# Mutating an antibody Fv against a YCII-related protein

Our target is the YCII-related domain-containing protein from Janthinobacterium sp. AD80.

Target sequence, possibly a single domain of the protein: MNDYIIFMHDDTETPVDVATPAWDSYFAMLRASGRFCGGSSIDAGVCVHRSGQAREVTPHLSGYIRVQAESIDDAKRLLIGNPVLNAGGTLEIRELPQD

Starting Fv, numbered sequentially along each chain: VH: EVQLVESGGGLVQPGRSLRLSCAASGFTISRSTMHWVRQAPGKGLEWVSGISQARGTTDYADSVKGRFTISRDNAKNSLYLQMNSLRAEDTALYYCAKDSLLSADDNQAKWYWGQGTLVTVSS VL: DIQMTQSPSSLSASVGDRVTITCRASQSVGISLNWFQHKPGKAPKLLIYGADVLKSGVPSRFSGSGSGTDFTLTISSLQPEDFATYYCQQRYEITRITFGQGTKLEIK

A model of the two together, with the target as the first chain:
């Protein structure tokens, strides 16, 4: 089992409201899978650079989840029913290396 | 930390207007569904109005529809309730509330409340 | 409008008792149901979300169950601090929500 972080980007051209049942159902599925390792919404922030001139925060980033899976292809199965994906947003899967 | 601070309550005569404010901090108000909920003396909790996160779609309880208007100011990170044609039965403690649509972490409760602001409608 | 009906409306019980409060929706709300505890002079406190998920910091004597139209809140062994009014709340729709009428839990 490998650790993955999945970033959710609300990067649709037109804003889309997501109904509460879609989130409740998605998280219920994740909990039932035994592979869910937590998550959070992501909101406002700042970037810091030693020069004092920092780049802007990553736009559209709205939340993340952490999961365990055998591979990236296996982790993709846990995206079925994700409300951000279904609204036309983008999910970014990254492996968190184990030492 | 998520905080909601209501203000603008007070004593007002029937037929008059009040505007309630809710200052939000610790989150971006346009990313959450926001609500006003009230409790009249000796009564249960009653939903008053809500505004959706992205599109700002509003809805109202039948008891206030046409008299109350919910709005938000994203620049001030604030929620408002304009209450017109107030009646005695609108007397209540008014809460601002946040519904967290994305919360998988126990540190991010699915629902947050302010402390409330009291509106008394009386002659 | 989705109507939420709680039963009972009030309940007298002793410390140590097991208490069950029910909530029925007029149409299915899936698992999109919250339970709140409300004490006079305080904001309501979320106990249970998603029908059966205990909020962090809430004692394990509280539990929730159900889906669709029928939901239950259980307190397995009442403590003195549990005397309060309890509300169910559906959050099935984007903006519109509904509370049950409340169950007042009083000391016997």
């Amino acid at each position: 089992m490998n650790d993955y972080i999945i970033f959710m980007h609300d990067d649709t051209e037109t804003p889309v409201d997501v109904a509460t049942p879609a989130w409740d159902s998605y998280f219920a599925m994740l909990r039932a899978s035994g592979r869910f390792c937590g998550g959070s919404s992501i909101d406002a922030g700042v970037c810091v650079h030693r020069s004092g001139q920092a780049r802007e925060v990553t736009p559209h980033l709205s939340g993340y989840i952490r999961v365990q899976a055998e591979s990236i292809d296996d982790a993709k199965r846990l995206l079925i029913g994700n409300p951000v994906l279904n609204a036309g947003g983008t999910l970014e899967i990254r492996e968190l290396p184990q030492d | 930390e998520v905080q909601l601070v209501e203000s603008g309550g007070g004593l007002v005569q029937p037929g008059r207007s009040l505007r309630l404010s809710c200052a939000a901090s610790g989150f971006t108000i346009s990313r959450s569904t926001m609500h006003w909920v009230r409790q009249a003396p000796g009564k249960g909790l009653e939903w008053v109005s809500g505004i959706s996160q992205a599109r700002g779609t509003t809805d109202y309880a039948d008891s206030v529809k046409g008299r109350f208007t919910i709005s938000r100011d994203n620049a001030k990170n604030s929620l408002y309730l304009q209450m017109n044609s107030l009646r005695a039965e609108d007397t209540a403690l008014y809460y601002c509330a946040k519904d967290s649509l994305l919360s998988a972490d126990d540190n991010q409760a699915k629902w947050y409340w302010g402390q409330g602001t009291l509106v008394t409608v009386s002659s | 409008d989705i109507q939420m009906t709680q039963s009972p409306s009030s309940l007298s019980a002793s410390v140590g008792d097991r208490v069950t409060i029910t909530c029925r929706a007029s149409q299915s709300v899936g698992i999109s149901l919250n339970w709140f505890q409300h004490k006079p002079g305080k904001a309501p406190k979320l106990l249970i979300y998603g029908a059966d998920v205990l909020k962090s910091g809430v004692p394990s004597r509280f539990s929730g169950s159900g889906s669709g139209t029928d939901f239950t809140l259980t307190i397995s062994s009442l403590q003195p601090e549990d005397f309060a009014t309890y509300y169910c709340q559906q959050r099935y729709e984007i903006t519109r929500i509904t509370f049950g009428q409340g169950t007042k839990l009083e000391i016997k």

None of these binders has been made or tested, so every structure and outcome is a computed prediction.

## Mutant 1

We begin with VH Gln53Ser, Asn107Gly and Lys110Arg, and predicted affinity rises. VH Gly107 makes a new backbone-to-backbone hydrogen bond with target Gly39, perhaps because glycine lets the loop approach that strand. Meanwhile, VH Ser53 only grazes target Asp17, where glutamine packed, and VH Arg110 gives up lysine's salt bridge to target Asp24. We cannot apportion the credit, and all three go forward.

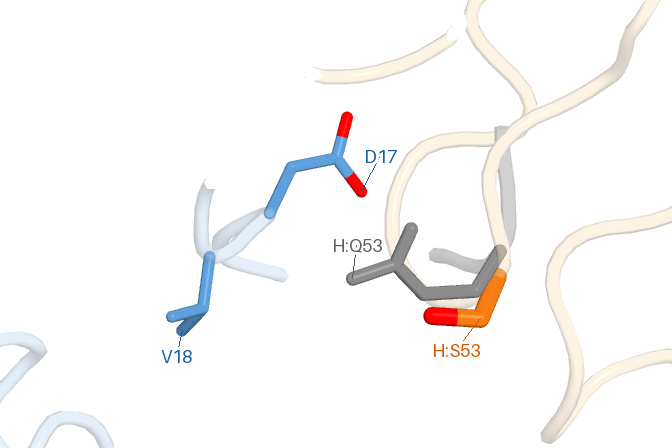
VH Gln53Ser beside target Asp17 and Val18, with the old side chain gray, the new one orange and target residues blue. These views use one predicted model apiece and draw its polar contacts as dashes; the text follows the consensus of the predictions, so the two can differ.

## Mutant 2

Next come VH Asp106Glu and VL Ile94Pro, which are predicted to be tolerated, without gain. VH Asp106 had only marginal contacts to lose. The VL proline still rests against target Ala19, though it loses isoleucine's contact with target Asp17. We stay with mutant 1.

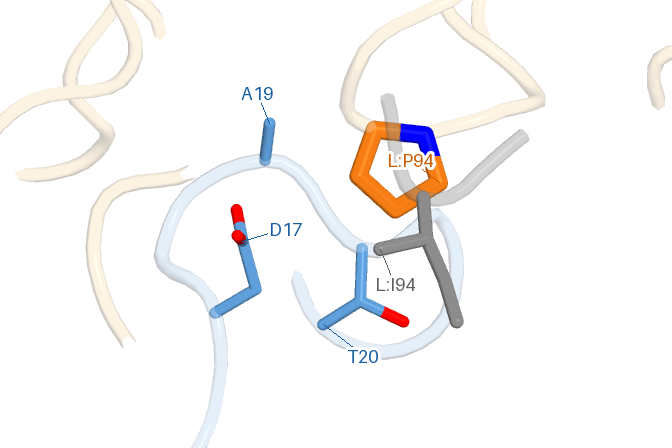
VL Ile94Pro with target Asp17, Ala19 and Thr20.

## Mutant 3

Pairing VH Ser53Ile with VL Tyr49Gln is predicted to be damaging. The isoleucine's backbone bonds to target Asp17, but nearby VH Arg55 lets go of target Pro15 and Asp17. In the VL framework, glutamine loses the tyrosine's hydrogen bond to target Arg31. Either loss could matter, and we keep neither mutation.

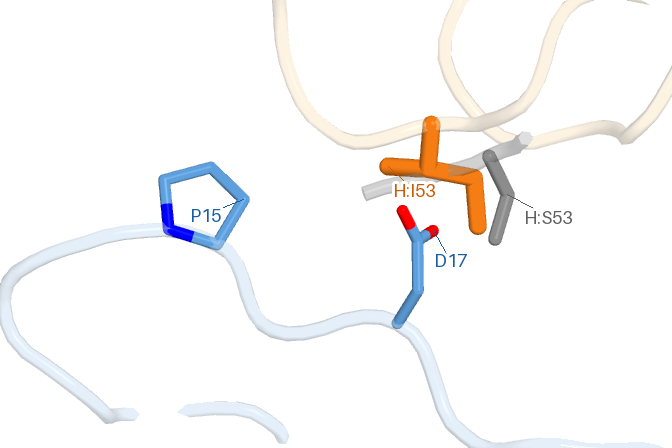
VH Ser53Ile near target Pro15 and Asp17.

## Mutant 4

With VH Asp99Tyr and Gln108Thr, predicted affinity rises. The aspartate had no stable contact, whereas the tyrosine lies against target Ala19; VH position 108 has no steady partner before or after. The pose also shifts, so that VH Thr33 and the VH Ser53 backbone now bond to target Asp17 as VH Ser52 releases it.

An aromatic ring plausibly suits this nonpolar spot better than a charge, although the tyrosine is never tried alone. This becomes the best design so far.

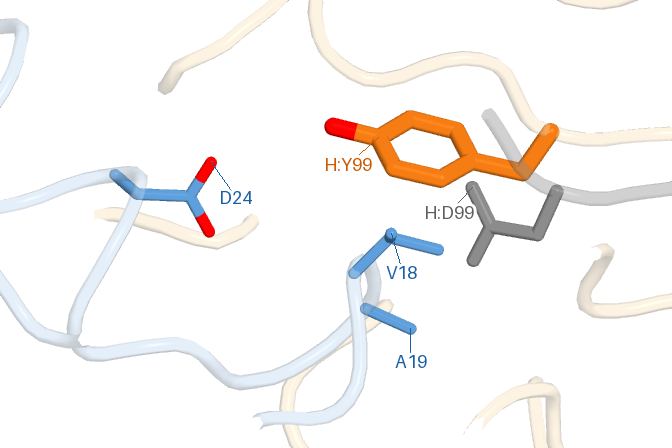
VH Asp99Tyr with target Val18, Ala19 and Asp24.

## Mutant 5

Now we try VH Thr28Ser, Ser53Gly and Ala104Ser, and predicted affinity falls. In the shifted pose, VH Ser53 bonds to target Asp17 and the backbone of target Val18; glycine retains only its backbone bond to that aspartate. Likewise, VH Ser28 keeps only the backbone bond of threonine's two to target Asp43. VH position 104 stays peripheral. The missing hydrogen bonds are a likely cost, and we return to mutant 4.

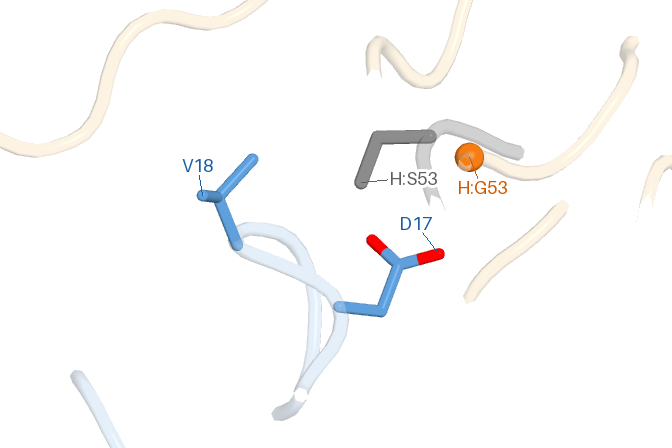
VH Ser53Gly beside target Asp17 and Val18.

## Mutant 6

VH Leu101Val and Ala104Ser, together with VL Tyr92Met, leave predicted affinity about level. Valine still meets target Trp23 and Phe27, and methionine takes over on target Pro21, so these nonpolar contacts seem to accept more than one shape. VH Ser104 again just brushes the target, hinting that mutant 5 suffers from its other mutations. Nothing is carried forward.

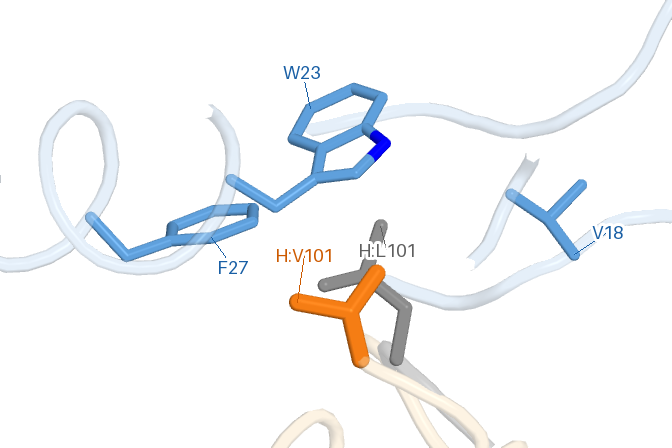
VH Leu101Val with target Val18, Trp23 and Phe27.

## Mutant 7

The combination of VH Phe27Leu and Leu102Gln is predicted to be severely damaging. VH Leu102 sits against target Phe27, Gly39 and Ser40 and pairs its backbone with target Ser41. Glutamine keeps only the target Ser40 contact, suggesting that a polar amide fits poorly here. In CDR-H1, VH Thr28, next to the other mutation, also loses both bonds to target Asp43, so the blame may be shared. We discard both.

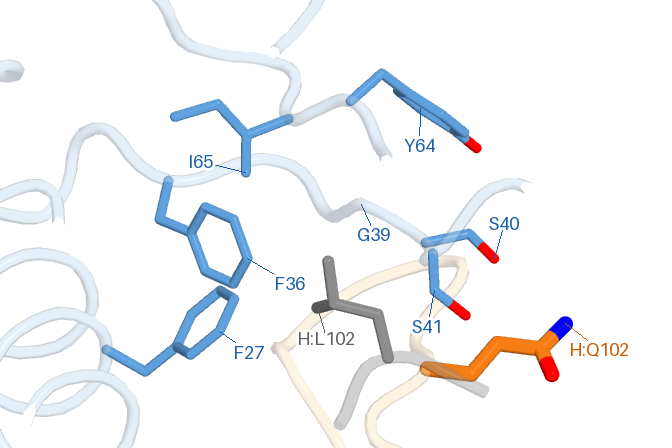
VH Leu102Gln among target residues including Phe27, Gly39, Ser40 and Ser41.

## Mutant 8

On its own, VL Gly30Asp is predicted to be tolerated, with little change either way. Glycine has no steady contact and aspartate merely skims target Ser25, as we might expect at the rim of an interface. Mutant 4 remains our base.

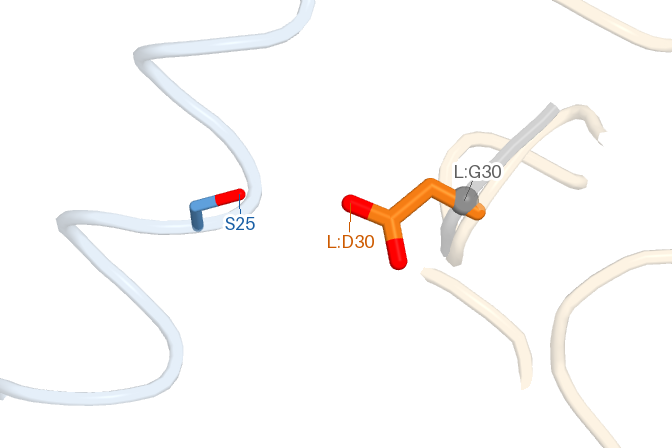
VL Gly30Asp near target Ser25.

## Mutant 9

When we introduce VH Thr108Asn and VL Ile97Leu, predicted affinity falls. Neither position holds the target before or after, so direct contacts don't explain it. Elsewhere, VL Tyr49 gains contacts with target Arg31, while VH Leu102 loses its backbone pairing with target Ser41, possibly through a change in loop shape. Both mutations are dropped.

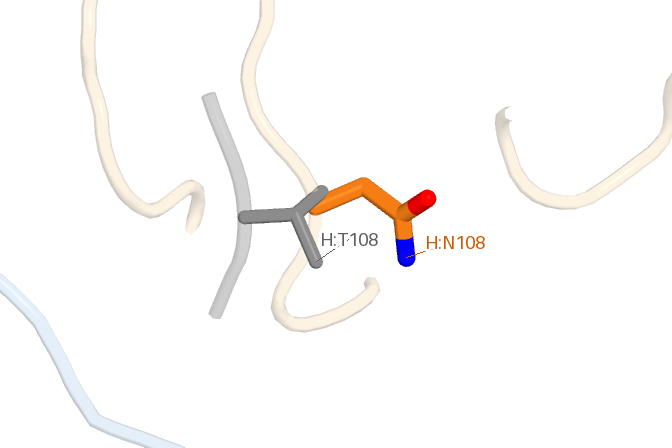
VH Thr108Asn, with no target residue close enough to draw.

## Mutant 10

Two neighbors change here, VH Ser53Ile and Ala54Ser, and the pair is predicted to be damaging. Isoleucine leans on target Pro15 and Asp17 but makes none of serine's hydrogen bonds, and VH position 54 loses both its packing and its backbone bond to target Asp17. Nonpolar contact seems a poor substitute for hydrogen bonds around a carboxylate. We keep mutant 4.

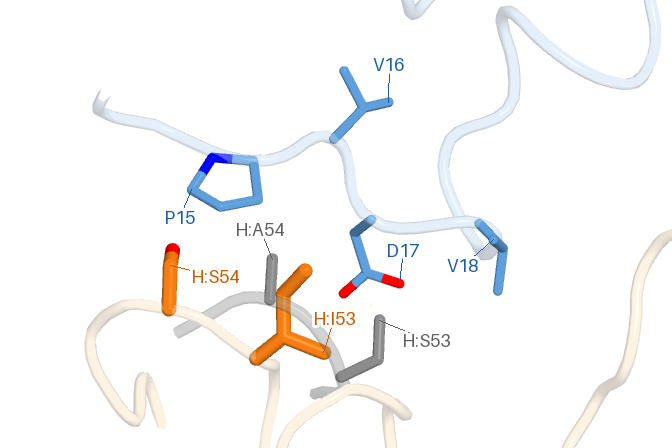
VH Ser53Ile and Ala54Ser along target Pro15, Val16, Asp17 and Val18.

## Mutant 11

What about VH Ser53Asn alone? Predicted affinity falls, and this time we can assign the effect to one mutation. Asparagine is polar, yet it hardly reaches target Asp17 and loses all of serine's bonds. VH Thr33 also releases target Asp17 and Ala19, while VH Ser52 regains its earlier bond. The site appears to need serine's small size as well as its hydroxyl, so serine stays.

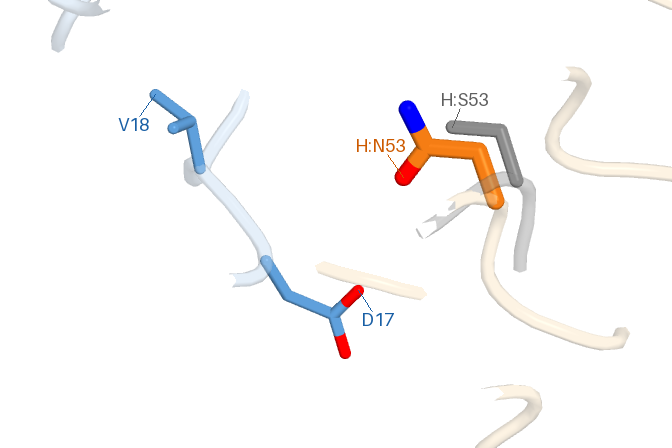
VH Ser53Asn beside target Asp17 and Val18.

## Mutant 12

We turn to VH Thr28Lys and Arg55Asn with VL Ser32His, and predicted affinity falls sharply. Lysine lies along target Asp43 and Ala44 without forming a salt bridge, and threonine's side-chain bond is gone. VH Arg55 had little contact to lose, and the VL histidine preserves a bond to target Asp24. Further off, VH Arg31 and Leu102 lose bonds to the target backbone. These losses may add up, and we adopt none of the three.

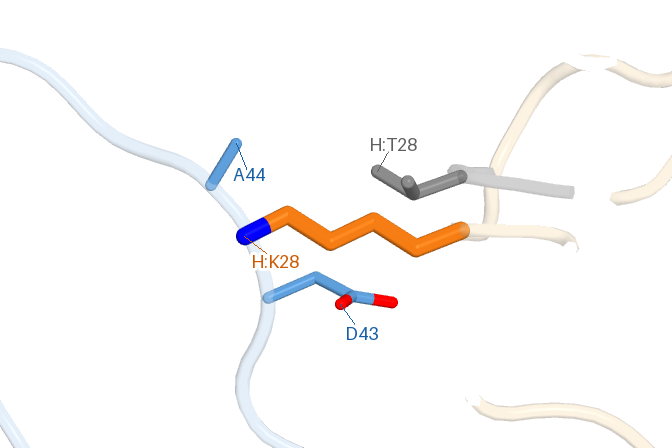
VH Thr28Lys with target Asp43 and Ala44.

## Mutant 13

Together, VH Arg31Tyr, VH Ser53Lys and VL Val53Glu are predicted to be highly damaging. VH Arg31 bonds to the backbone of target Ile42 and Leu61 and forms a salt bridge with target Asp43; tyrosine merely rests on that aspartate. Lysine forfeits the VH Ser53 hydrogen bonds, and glutamate loses valine's packing on target Arg31. Notice that both new charges sit near opposite charges, yet neither makes a salt bridge. We set all three aside.

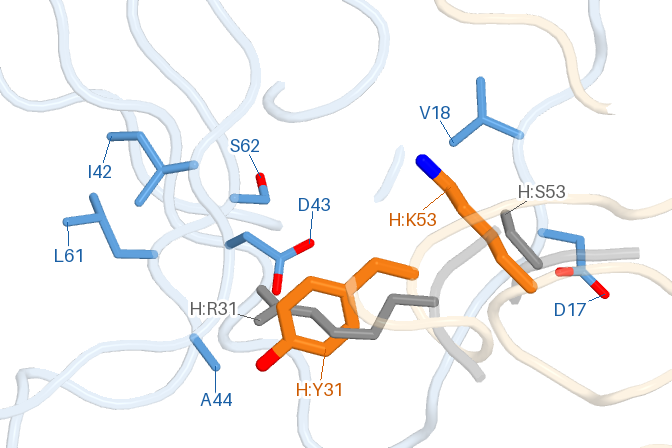
VH Arg31Tyr and Ser53Lys with target residues including Asp17, Val18, Ile42, Asp43 and Leu61.

## Mutant 14

The single mutation VL Lys55Ala is predicted to be advantageous. Neither residue has a stable target contact, so the effect is presumably indirect. VH Tyr99 now reaches target Val18, and VH Asp105 gains a backbone pairing with target Gly39 and a hydrogen bond to target Tyr64. The contacts don't tell us how the alanine brings this about. We take it as the best design so far.

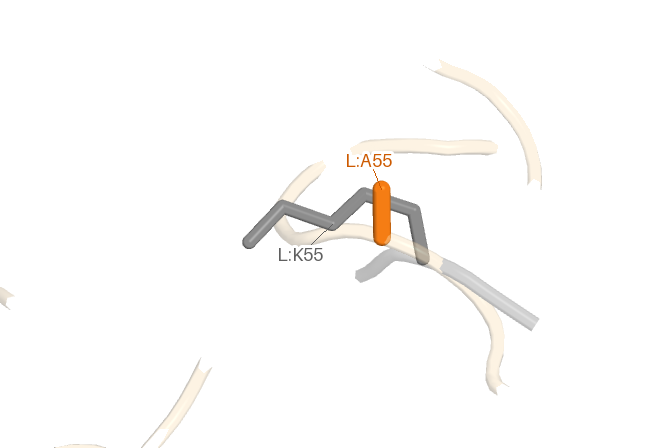
VL Lys55Ala, with no target residue near enough to show.

## Mutant 15

Adding VH Thr28Asn and Arg31Trp makes predicted affinity fall. Asparagine retains only the backbone bond to target Asp43, and tryptophan loses both arginine's salt bridge there and its bond to the target Ile42 backbone. CDR-H3 also loses backbone pairings with target Gly39 and Ser41. This acidic spot seems to prefer the original hydroxyl and positive charge, which we retain.

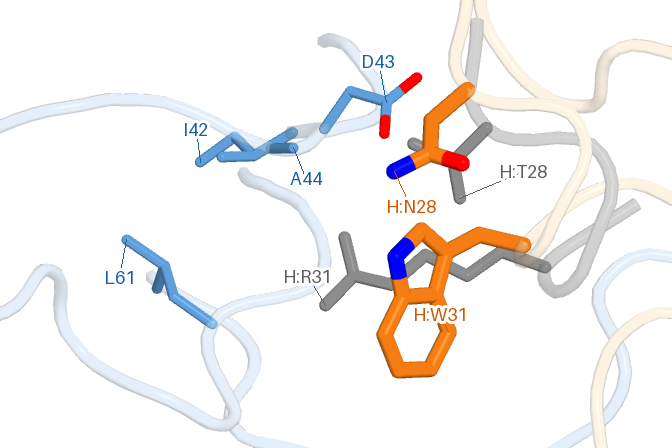
VH Arg31Trp and Thr28Asn with target Ile42, Asp43, Ala44 and Leu61.

## Mutant 16

With VH Thr33Gln and Leu102Thr, predicted affinity falls steeply. Glutamine loses threonine's hold on target Asp17 and Ala19. VH Thr102 only grazes target Ser41, without leucine's packing or backbone bonds, and VH Asp105 loses bonds to target Tyr64 and Arg66. As in mutant 7, a polar replacement for VH Leu102 accompanies a large predicted loss, though neither mutant isolates it. We keep neither mutation.

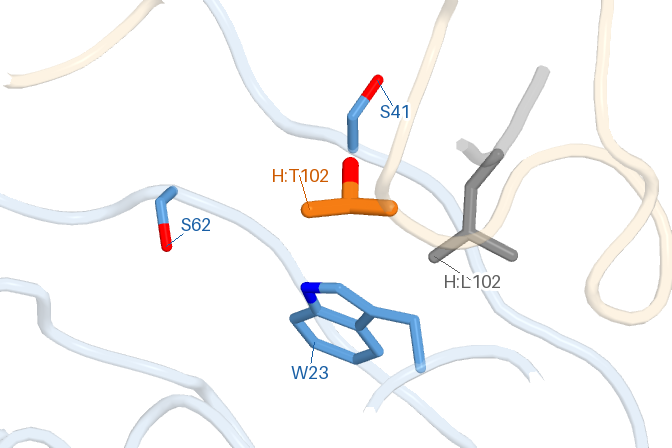
VH Leu102Thr near target Trp23, Ser41 and Ser62, with the old binder laid onto the new pose.

## What this target wants

Our best design overall is mutant 14, carrying VH Gln53Ser, Asp99Tyr, Asn107Gly, Gln108Thr and Lys110Arg, plus VL Lys55Ala. Its predicted affinity is far above the starting design's, and its interface is modelled with confidence.

Final sequence: VH: EVQLVESGGGLVQPGRSLRLSCAASGFTISRSTMHWVRQAPGKGLEWVSGISSARGTTDYADSVKGRFTISRDNAKNSLYLQMNSLRAEDTALYYCAKYSLLSADDGTARWYWGQGTLVTVSS VL: DIQMTQSPSSLSASVGDRVTITCRASQSVGISLNWFQHKPGKAPKLLIYGADVLASGVPSRFSGSGSGTDFTLTISSLQPEDFATYYCQQRYEITRITFGQGTKLEIK

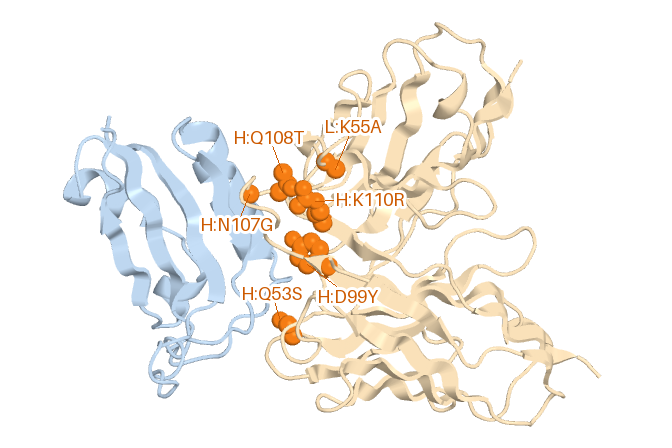
The final complex, with the target pale blue, the binder pale orange and side chains that differ from the start as orange spheres.

The predictions favor well-placed polar partners for three target aspartates. Target Asp17 takes small hydroxyl side chains at VH Thr33 and Ser53, helped by the CDR-H2 backbone. Target Asp43 takes VH Thr28 and the positive charge of VH Arg31, while target Asp24 pairs with VL Ser32 and Arg91.

They also favor nonpolar packing from CDR-H3: an aromatic VH Tyr99 on target Val18 and Ala19, leucine or valine at VH 101 on target Trp23 and Phe27, and VH Leu102 on target Phe27. The backbones of VH Leu102, Asp105 and Gly107 bond to the target strand at Gly39 and Ser41, and VH Asp105 adds a salt bridge to target Arg66.

There appears to be room for variation at VH 104 and 106 and at VL 30, 92 and 94. The predictions argue against replacing VH Ser53 and, on evidence from combined mutations, against polar residues at VH 102, aromatics at VH 31 and giving up the threonines at VH 28 and 33.